Interviewer: The target is transcription elongation factor GreA from Actinomycetota, with this sequence: MSKMQQLSQNAYDRLVAELADLTTRGRIDIARKIEAARELGDLSENGDYHAAKEEKGKMEGRIMHIESVLENCEIIAEIDVQTDVVSPGVTVSILYEGDETPELLLVGSIEEKRDDIDVVSPGSPLGEALLGGKAGDIVSFEAPHGVLKVEIVSIGN

The starting minibinder is: GKEELALIKKALKYYFWVKVDPKIEVLDVSLDKEYRIFIVELRKKGEDEVFYEYFSFPQMARVVKNSPDLTAEEKEQVKRKALQ

The two are predicted to dock like this:
């Protein structure tokens, strides 16, 4: 097992492209294969269903690997950006009312989640409440069982 | 087990509703023990297409830890029995 300490531009570009393809077209194709296999039979003995599930697992492992590699390398093409307001592309640390431990989130698409950081979509209830906020702000958002509150602890890396 | 997967599904419903899109329905969650990945089957309301998101054990641990819909006891149960 190797961790890249620094990626060449070519290797970085290929991994980014592969990740994008797997997380969009690849996931749709696998879901369609599984659906098609289920239409042929309901039983777990269906060989096409089991093969499709295995293919999905391998693809997701590849996705996780690529995400880990890209996360643990020096990002050459991206400048470290400090900001004083929550906006798309930045990280934010939030603390739910009553909790002791902040949660670190990247404001972006679910495809960007990693082992060490989760995401919040700008258009989601929590994301909309966070956008434009500043450290120290307490924001409210609608959740399935009522309104919840979080404090924006910090913004940025 | 099945009980822990039901608790994980409950946490995932909150996760997708609040952090991703309230229109996303969580249809099913399963664990591939060989590959150690959770497979989450999803569909957007009003659309026929099923799609999937995949959560590693660390990713799912955060989903469970951060869910306000699970009790502390339920979170510990899932951590001990399903996220080891």
């Amino acid at each position: 097992m190797s961790k890249m300490q620094q990626l060449s531009q070519n290797a970085y570009d290929r991994l980014v492209a592969e990740l994008a393809d797997l997380t969009t077209r690849g996931r749709i194709d696998i879901a369609r294969k599984i659906e098609a296999a289920r239409e042929l039979g309901d039983l777990s003995e269906n060989g096409d269903y089991h093969a499709a599930k295995e293919e999905k697992g391998k693809m997701e492992g590849r996705i996780m690997h690529i995400e880990s590699v890209l996360e643990n390398c020096e990002i050459i093409a991206e400048i470290d950006v400090q900001t004083d307001v929550v906006s798309p592309g930045v990280t934010v640390s939030i603390l739910y009312e009553g909790d002791e431990t902040p949660e670190l989130l990247l404001v972006g698409s679910i495809e960007e989640k990693r082992d060490d950081i989760d995401v919040v979509s700008p258009g989601s209830p929590l994301g909309e409440a966070l956008l434009g906020g500043k450290a120290g702000d307490i924001v409210s958002f609608e959740a399935p069982h009522g309104v919840l509150k979080v404090e924006i602890v910090s913004i940025g890396n | 087990g099945k009980e822990e997967l039901a608790l994980i599904k409950k946490a995932l419903k909150y996760y997708f509703w609040v952090k991703v899109d309230p229109k996303i329905e969580v249809l099913d969650v399963s664990l591939d023990k060989e590959y150690r990945i959770f497979i989450v089957e999803l569909r957007k309301k009003g659309e026929d297409e099923v799609f999937y998101e995949y959560f590693s054990f660390p990713q799912m641990a955060r989903v469970v830890k951060n869910s306000p819909d699970l009790t502390a006891e339920e979170k510990e149960q899932v951590k001990r029995k399903a996220l080891q």

Designer: All structures and binding changes here are computed predictions, and no measurement confirms them.

Interviewer: What does S56V do to the starting design?

Designer: The binder's Ser56, in a loop, hydrogen-bonds to the target's Asp115. With valine there, computed binding goes down sharply. The candidate settles into no reliable pose, so its contacts are uncertain. Valine has no hydroxyl to offer the aspartate, and its branched shape may also suit the loop poorly. The starting design remains the reference.

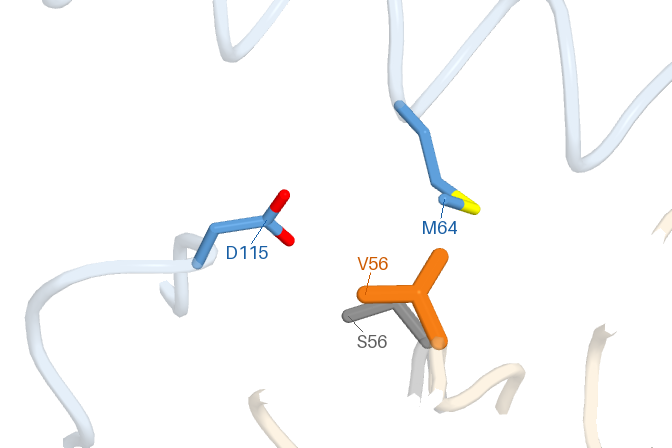
S56V, laid onto the earlier design's pose near target Met64 and Asp115, with the old side chain gray, the new one orange and target residues blue. These views use one predicted model apiece and draw its polar contacts as dashes; the description keeps to bonds found in a majority of the models.

Interviewer: What about R62N, in the binder's second helix?

Designer: Arg62 hydrogen-bonds to the target backbone at Arg114 and Asp115. The candidate is predicted to bind about as well as the reference, so the arginine stays. The shorter asparagine only grazes Asp115, which suggests those backbone bonds are dispensable.

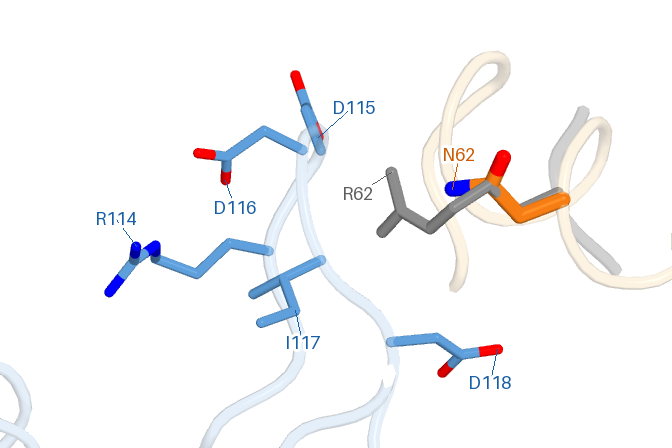
R62N beside the target stretch from Arg114 to Asp118.

Interviewer: And W17I, in the first helix?

Designer: Trp17 lies against the target's Pro125, Glu142, Ala143 and Pro144. Computed binding holds level, and the swap is not kept. Isoleucine reaches only Pro144, but contacts appearing elsewhere may compensate: binder Val20 meets target Ile110, while binder Glu53 and Gln59 hydrogen-bond to target His65 and Asp115, respectively.

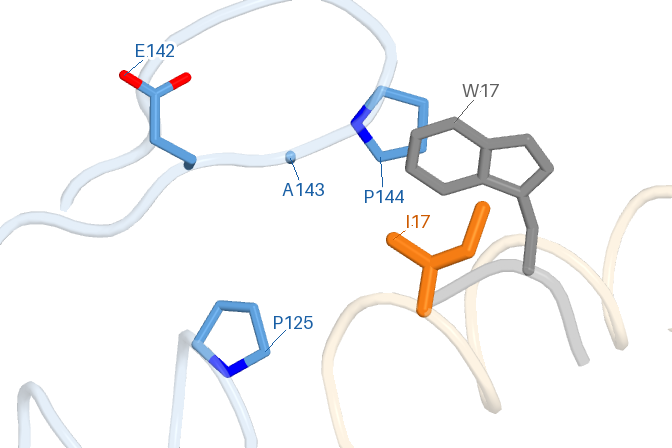
W17I with target Pro125, Glu142, Ala143 and Pro144.

Interviewer: How does I39Q fare?

Designer: Ile39, on the binder's second strand, has no lasting contact with the target. There is no real predicted gain or loss, so the reference stands. Glutamine rests against the target's Lys58, and binder Gln59 bonds to target Asp115, apparently without adding much.

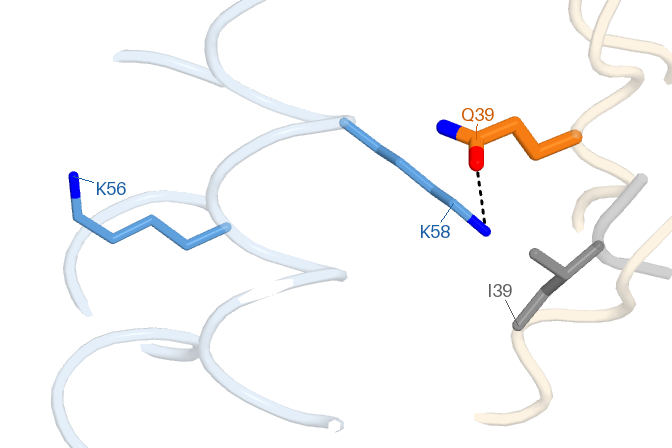
I39Q near target Lys56 and Lys58.

Interviewer: And I39L, at the same spot?

Designer: This replaces the same unengaged isoleucine, and computed binding again stays about where it is. Leucine also leans on the target's Lys58. Since polar and nonpolar replacements fare alike, the position seems permissive. Ile39 remains.

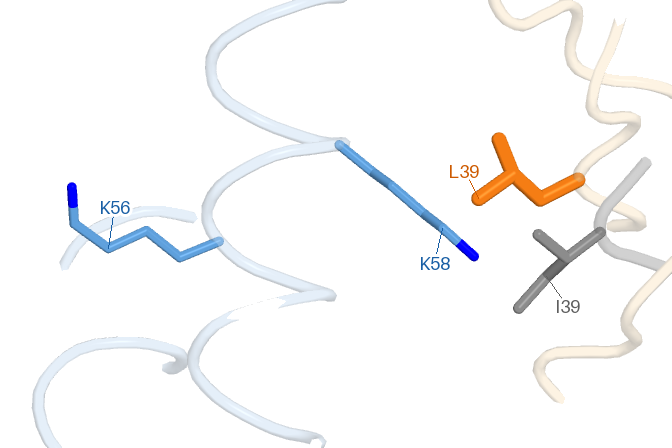
I39L near target Lys56 and Lys58.

Interviewer: What happens with E53Q?

Designer: Glu53, on the binder's third strand, sits against the target's Ile110 and forms a salt bridge with its Lys113. The swap is predicted to stabilize the complex, and this candidate becomes the reference.

Glutamine keeps the Ile110 contact and hydrogen-bonds to both Glu111 and Lys113 of the target. The likely advantage is that a neutral amide can donate and accept hydrogen bonds, which suits a patch carrying both charges. Elsewhere, binder Tyr35 bonds to target Asp29 and binder Gln59 to target Asp115, while binder Tyr14 leaves target Pro144.

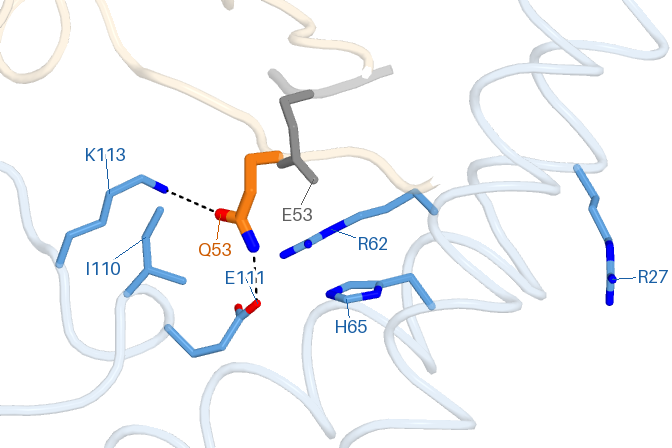
E53Q among target Arg27, Arg62, His65, Ile110, Glu111 and Lys113.

Interviewer: With Gln53 in place, what does W17Y do?

Designer: In this reference, Trp17 touches the target's Ala143 and Pro144. Predicted binding is essentially unchanged, and tryptophan stays. Tyrosine covers both residues plus Pro125, and binder Tyr14 returns to Pro144. Given the isoleucine result too, this surface probably accepts various sizable hydrophobic side chains.

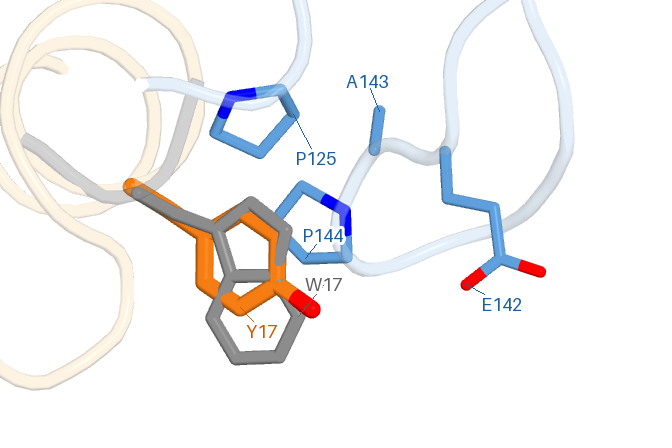
W17Y with target Pro125, Glu142, Ala143 and Pro144.

Interviewer: How about Y35N?

Designer: Tyr35, in a binder loop, hydrogen-bonds to the target's Asp29. Computed binding goes up, so the new reference carries both Asn35 and Gln53.

The contacts don't explain this gain. Asparagine only brushes the target's Arg25, the Asp29 bond is gone, and binder Gln53 loses its bond to target Lys113. A small polar residue may simply fit this loop better, but that is conjecture.

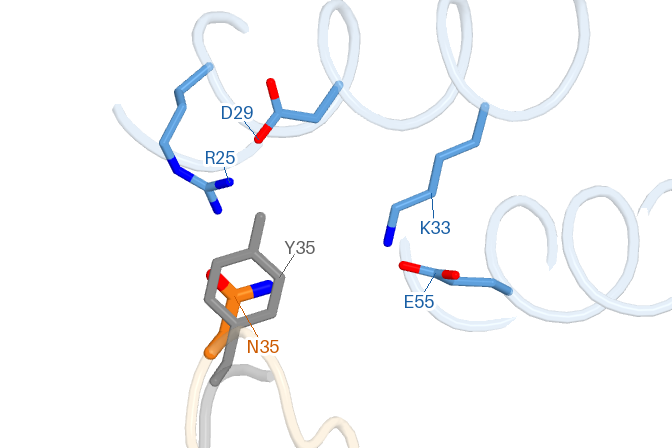
Y35N with target Arg25, Asp29, Lys33 and Glu55.

Interviewer: Back in the first helix, what comes of F16L?

Designer: The binder's Phe16 rests on the target's Ile110. The candidate is predicted to bind much like the reference and is set aside. Leucine hardly reaches Ile110. Binder Tyr14 also loses target Tyr96 and Leu148, and binder Val18 loses target Ala143, while Gln53 regains its bond to target Lys113. Close contact from position 16 does not appear essential.

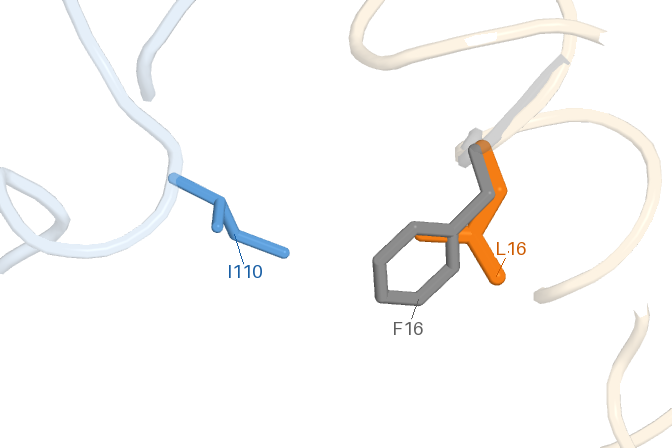
F16L beside target Ile110.

Interviewer: What does Q59Y change?

Designer: Gln59, in the binder's second helix, lies along the target's Lys113 and Arg114 and hydrogen-bonds to Asp115. Computed binding hardly moves, so glutamine stays.

Tyrosine contacts the target's Lys113 and Asp118 and bonds to the backbone of Val119. Binder Arg62 gains a salt bridge to Asp118, and Gln53 a bond to Lys113. However, binder Tyr15 loses its bond to Asp118, and Tyr14 parts from target Tyr96 and Leu148. It looks like an even trade.

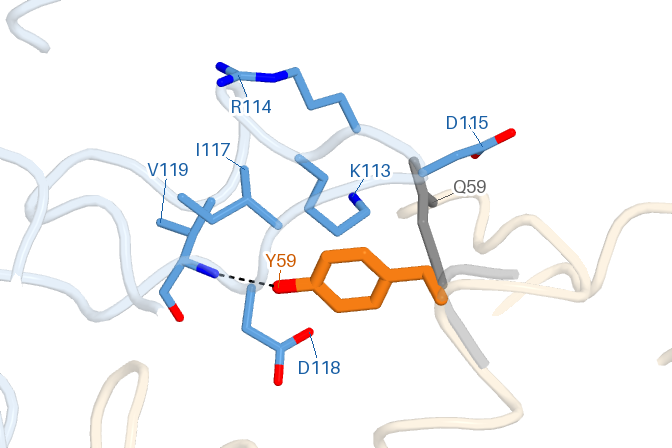
Q59Y with target Lys113, Arg114, Asp115, Ile117, Asp118 and Val119.

Interviewer: And F16Y?

Designer: This adds a hydroxyl to the ring that sits on the target's Ile110. No clear predicted gain or loss follows, and Phe16 is retained. Like leucine, tyrosine only skims Ile110, again suggesting a tolerant position. Binder Gln53 shifts from target His65 to target Arg62 and Lys113, and binder Asp28 loses its salt bridge to target Lys58.

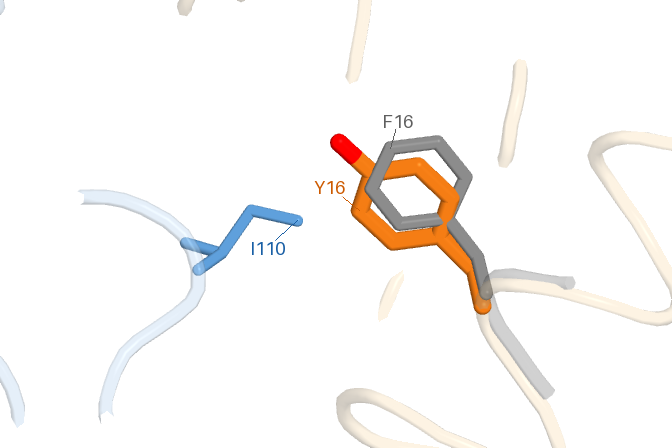
F16Y beside target Ile110.

Interviewer: What if Q53E restores the original residue, now alongside Asn35?

Designer: In the reference, Gln53 hydrogen-bonds to the target's His65 and Glu111 and touches Ile110. The candidate is predicted to bind worse, so glutamine stays.

Glutamate keeps Ile110 and forms salt bridges with the target's Arg62 and Lys113, but it brings a negative charge close to Glu111. That repulsion, with the loss of the amide's hydrogen bonds, plausibly outweighs the bridges. The predictions prefer glutamine with either residue at position 35.

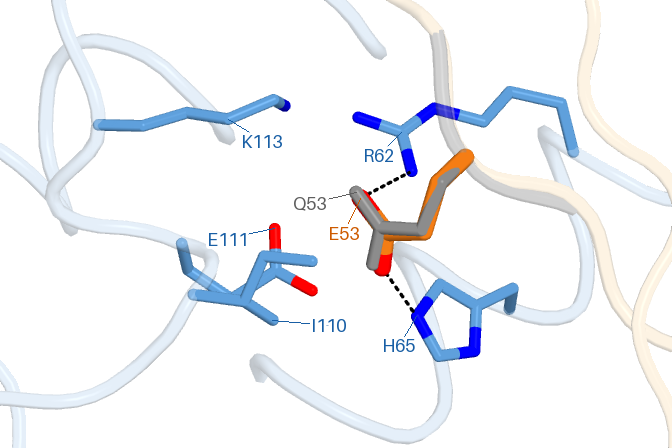
Q53E among target Arg62, His65, Ile110, Glu111 and Lys113.

Interviewer: How does P22E turn out?

Designer: Pro22, in the loop after the binder's first helix, touches the target's Pro125. Computed binding is about the same, and the reference holds. Glutamate keeps that contact, and the backbone of binder Val20 gains a hydrogen bond to target Ser121. Proline's rigid ring seems unnecessary here.

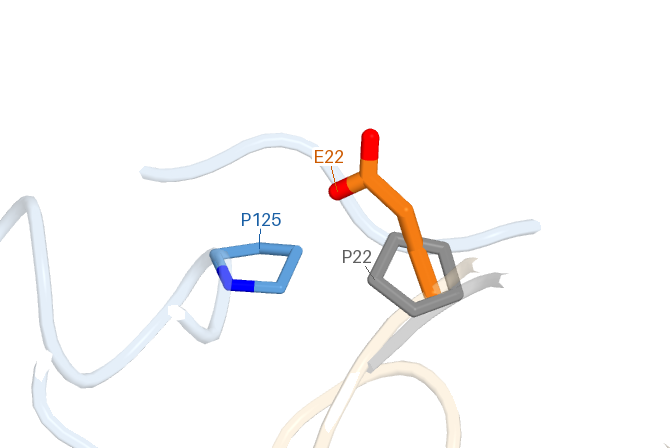
P22E beside target Pro125.

Interviewer: What about Y14M?

Designer: Tyr14, in the binder's first helix, hydrogen-bonds to the target's Tyr96 and nestles against Leu148. The swap is predicted to leave the complex about as stable, and it is not adopted.

Methionine moves to the target's Pro144, while binder Pro68 takes over Tyr96 and Leu148, perhaps filling the gap. Binder Arg62 trades a backbone bond at target Ile117 for contact with Asp116. Binder Val18 loses target Ala143, and binder Asn66 loses its bond to target Glu103.

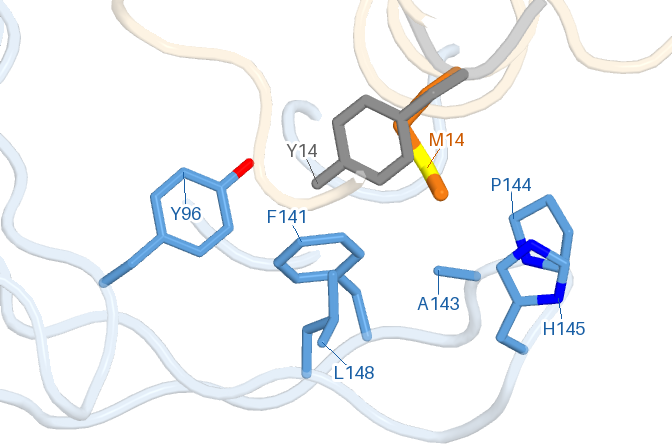
Y14M with target Tyr96, Phe141, Ala143, Pro144, His145 and Leu148.

Interviewer: And S30N?

Designer: Ser30, on the binder's first strand, hydrogen-bonds to the target's Lys58. The result is a predicted loss, so serine stays. Asparagine makes only glancing contact with Lys58, and binder Asp28 loses its salt bridge to that lysine, although Gln53 regains target Lys113. The larger amide probably fits poorly where the hydroxyl sits. The Asp28 bridge alone is an unlikely explanation, since F16Y loses it with no clear predicted cost.

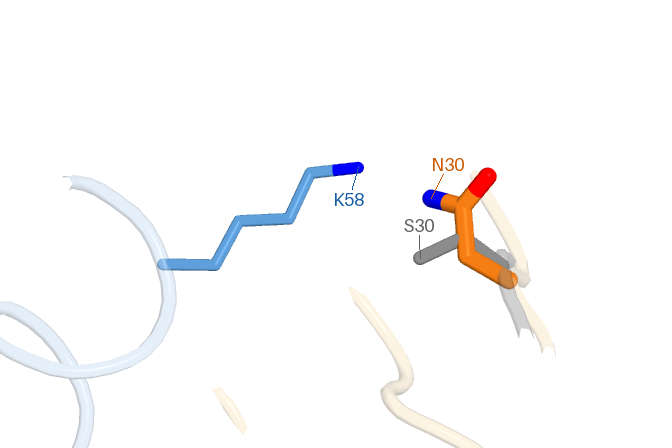
S30N beside target Lys58.

Interviewer: Which design comes out best overall?

Designer: The one carrying E53Q and Y35N. It is predicted to bind better than the start, and its modelled interface is confident.

Its sequence is: GKEELALIKKALKYYFWVKVDPKIEVLDVSLDKENRIFIVELRKKGEDEVFYQYFSFPQMARVVKNSPDLTAEEKEQVKRKALQ

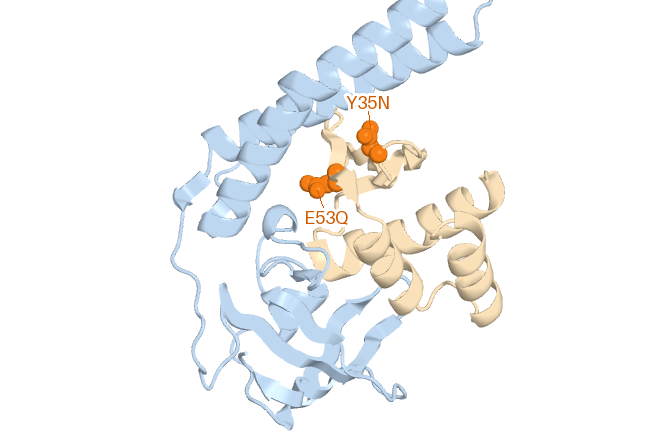
The whole final complex, with the target pale blue, the binder pale orange and the side chains that differ from the start as orange spheres.

Interviewer: So what does this target want from a binder?

Designer: The predictions favor serine at binder position 56, facing target Asp115, and at 30, facing target Lys58. At 53 they favor a neutral amide that can bond to the target's Glu111 and His65. At 35 they prefer asparagine to tyrosine, for unclear reasons.

The modelled interface also rests on residues that no swap tests. Binder Val18 fits against target Leu126, Phe141 and Ala143, and binder Lys19 pairs with target Glu103 and Asp118. Both add backbone hydrogen bonds. Binder Tyr52 and Tyr54 lie against target Arg62.

Binder positions 14, 16, 17, 22, 39, 59 and 62 tolerate the replacements tried, with no clear predicted gain. The predictions argue against valine at 56, asparagine at 30 and a negative charge at 53, even one that makes salt bridges.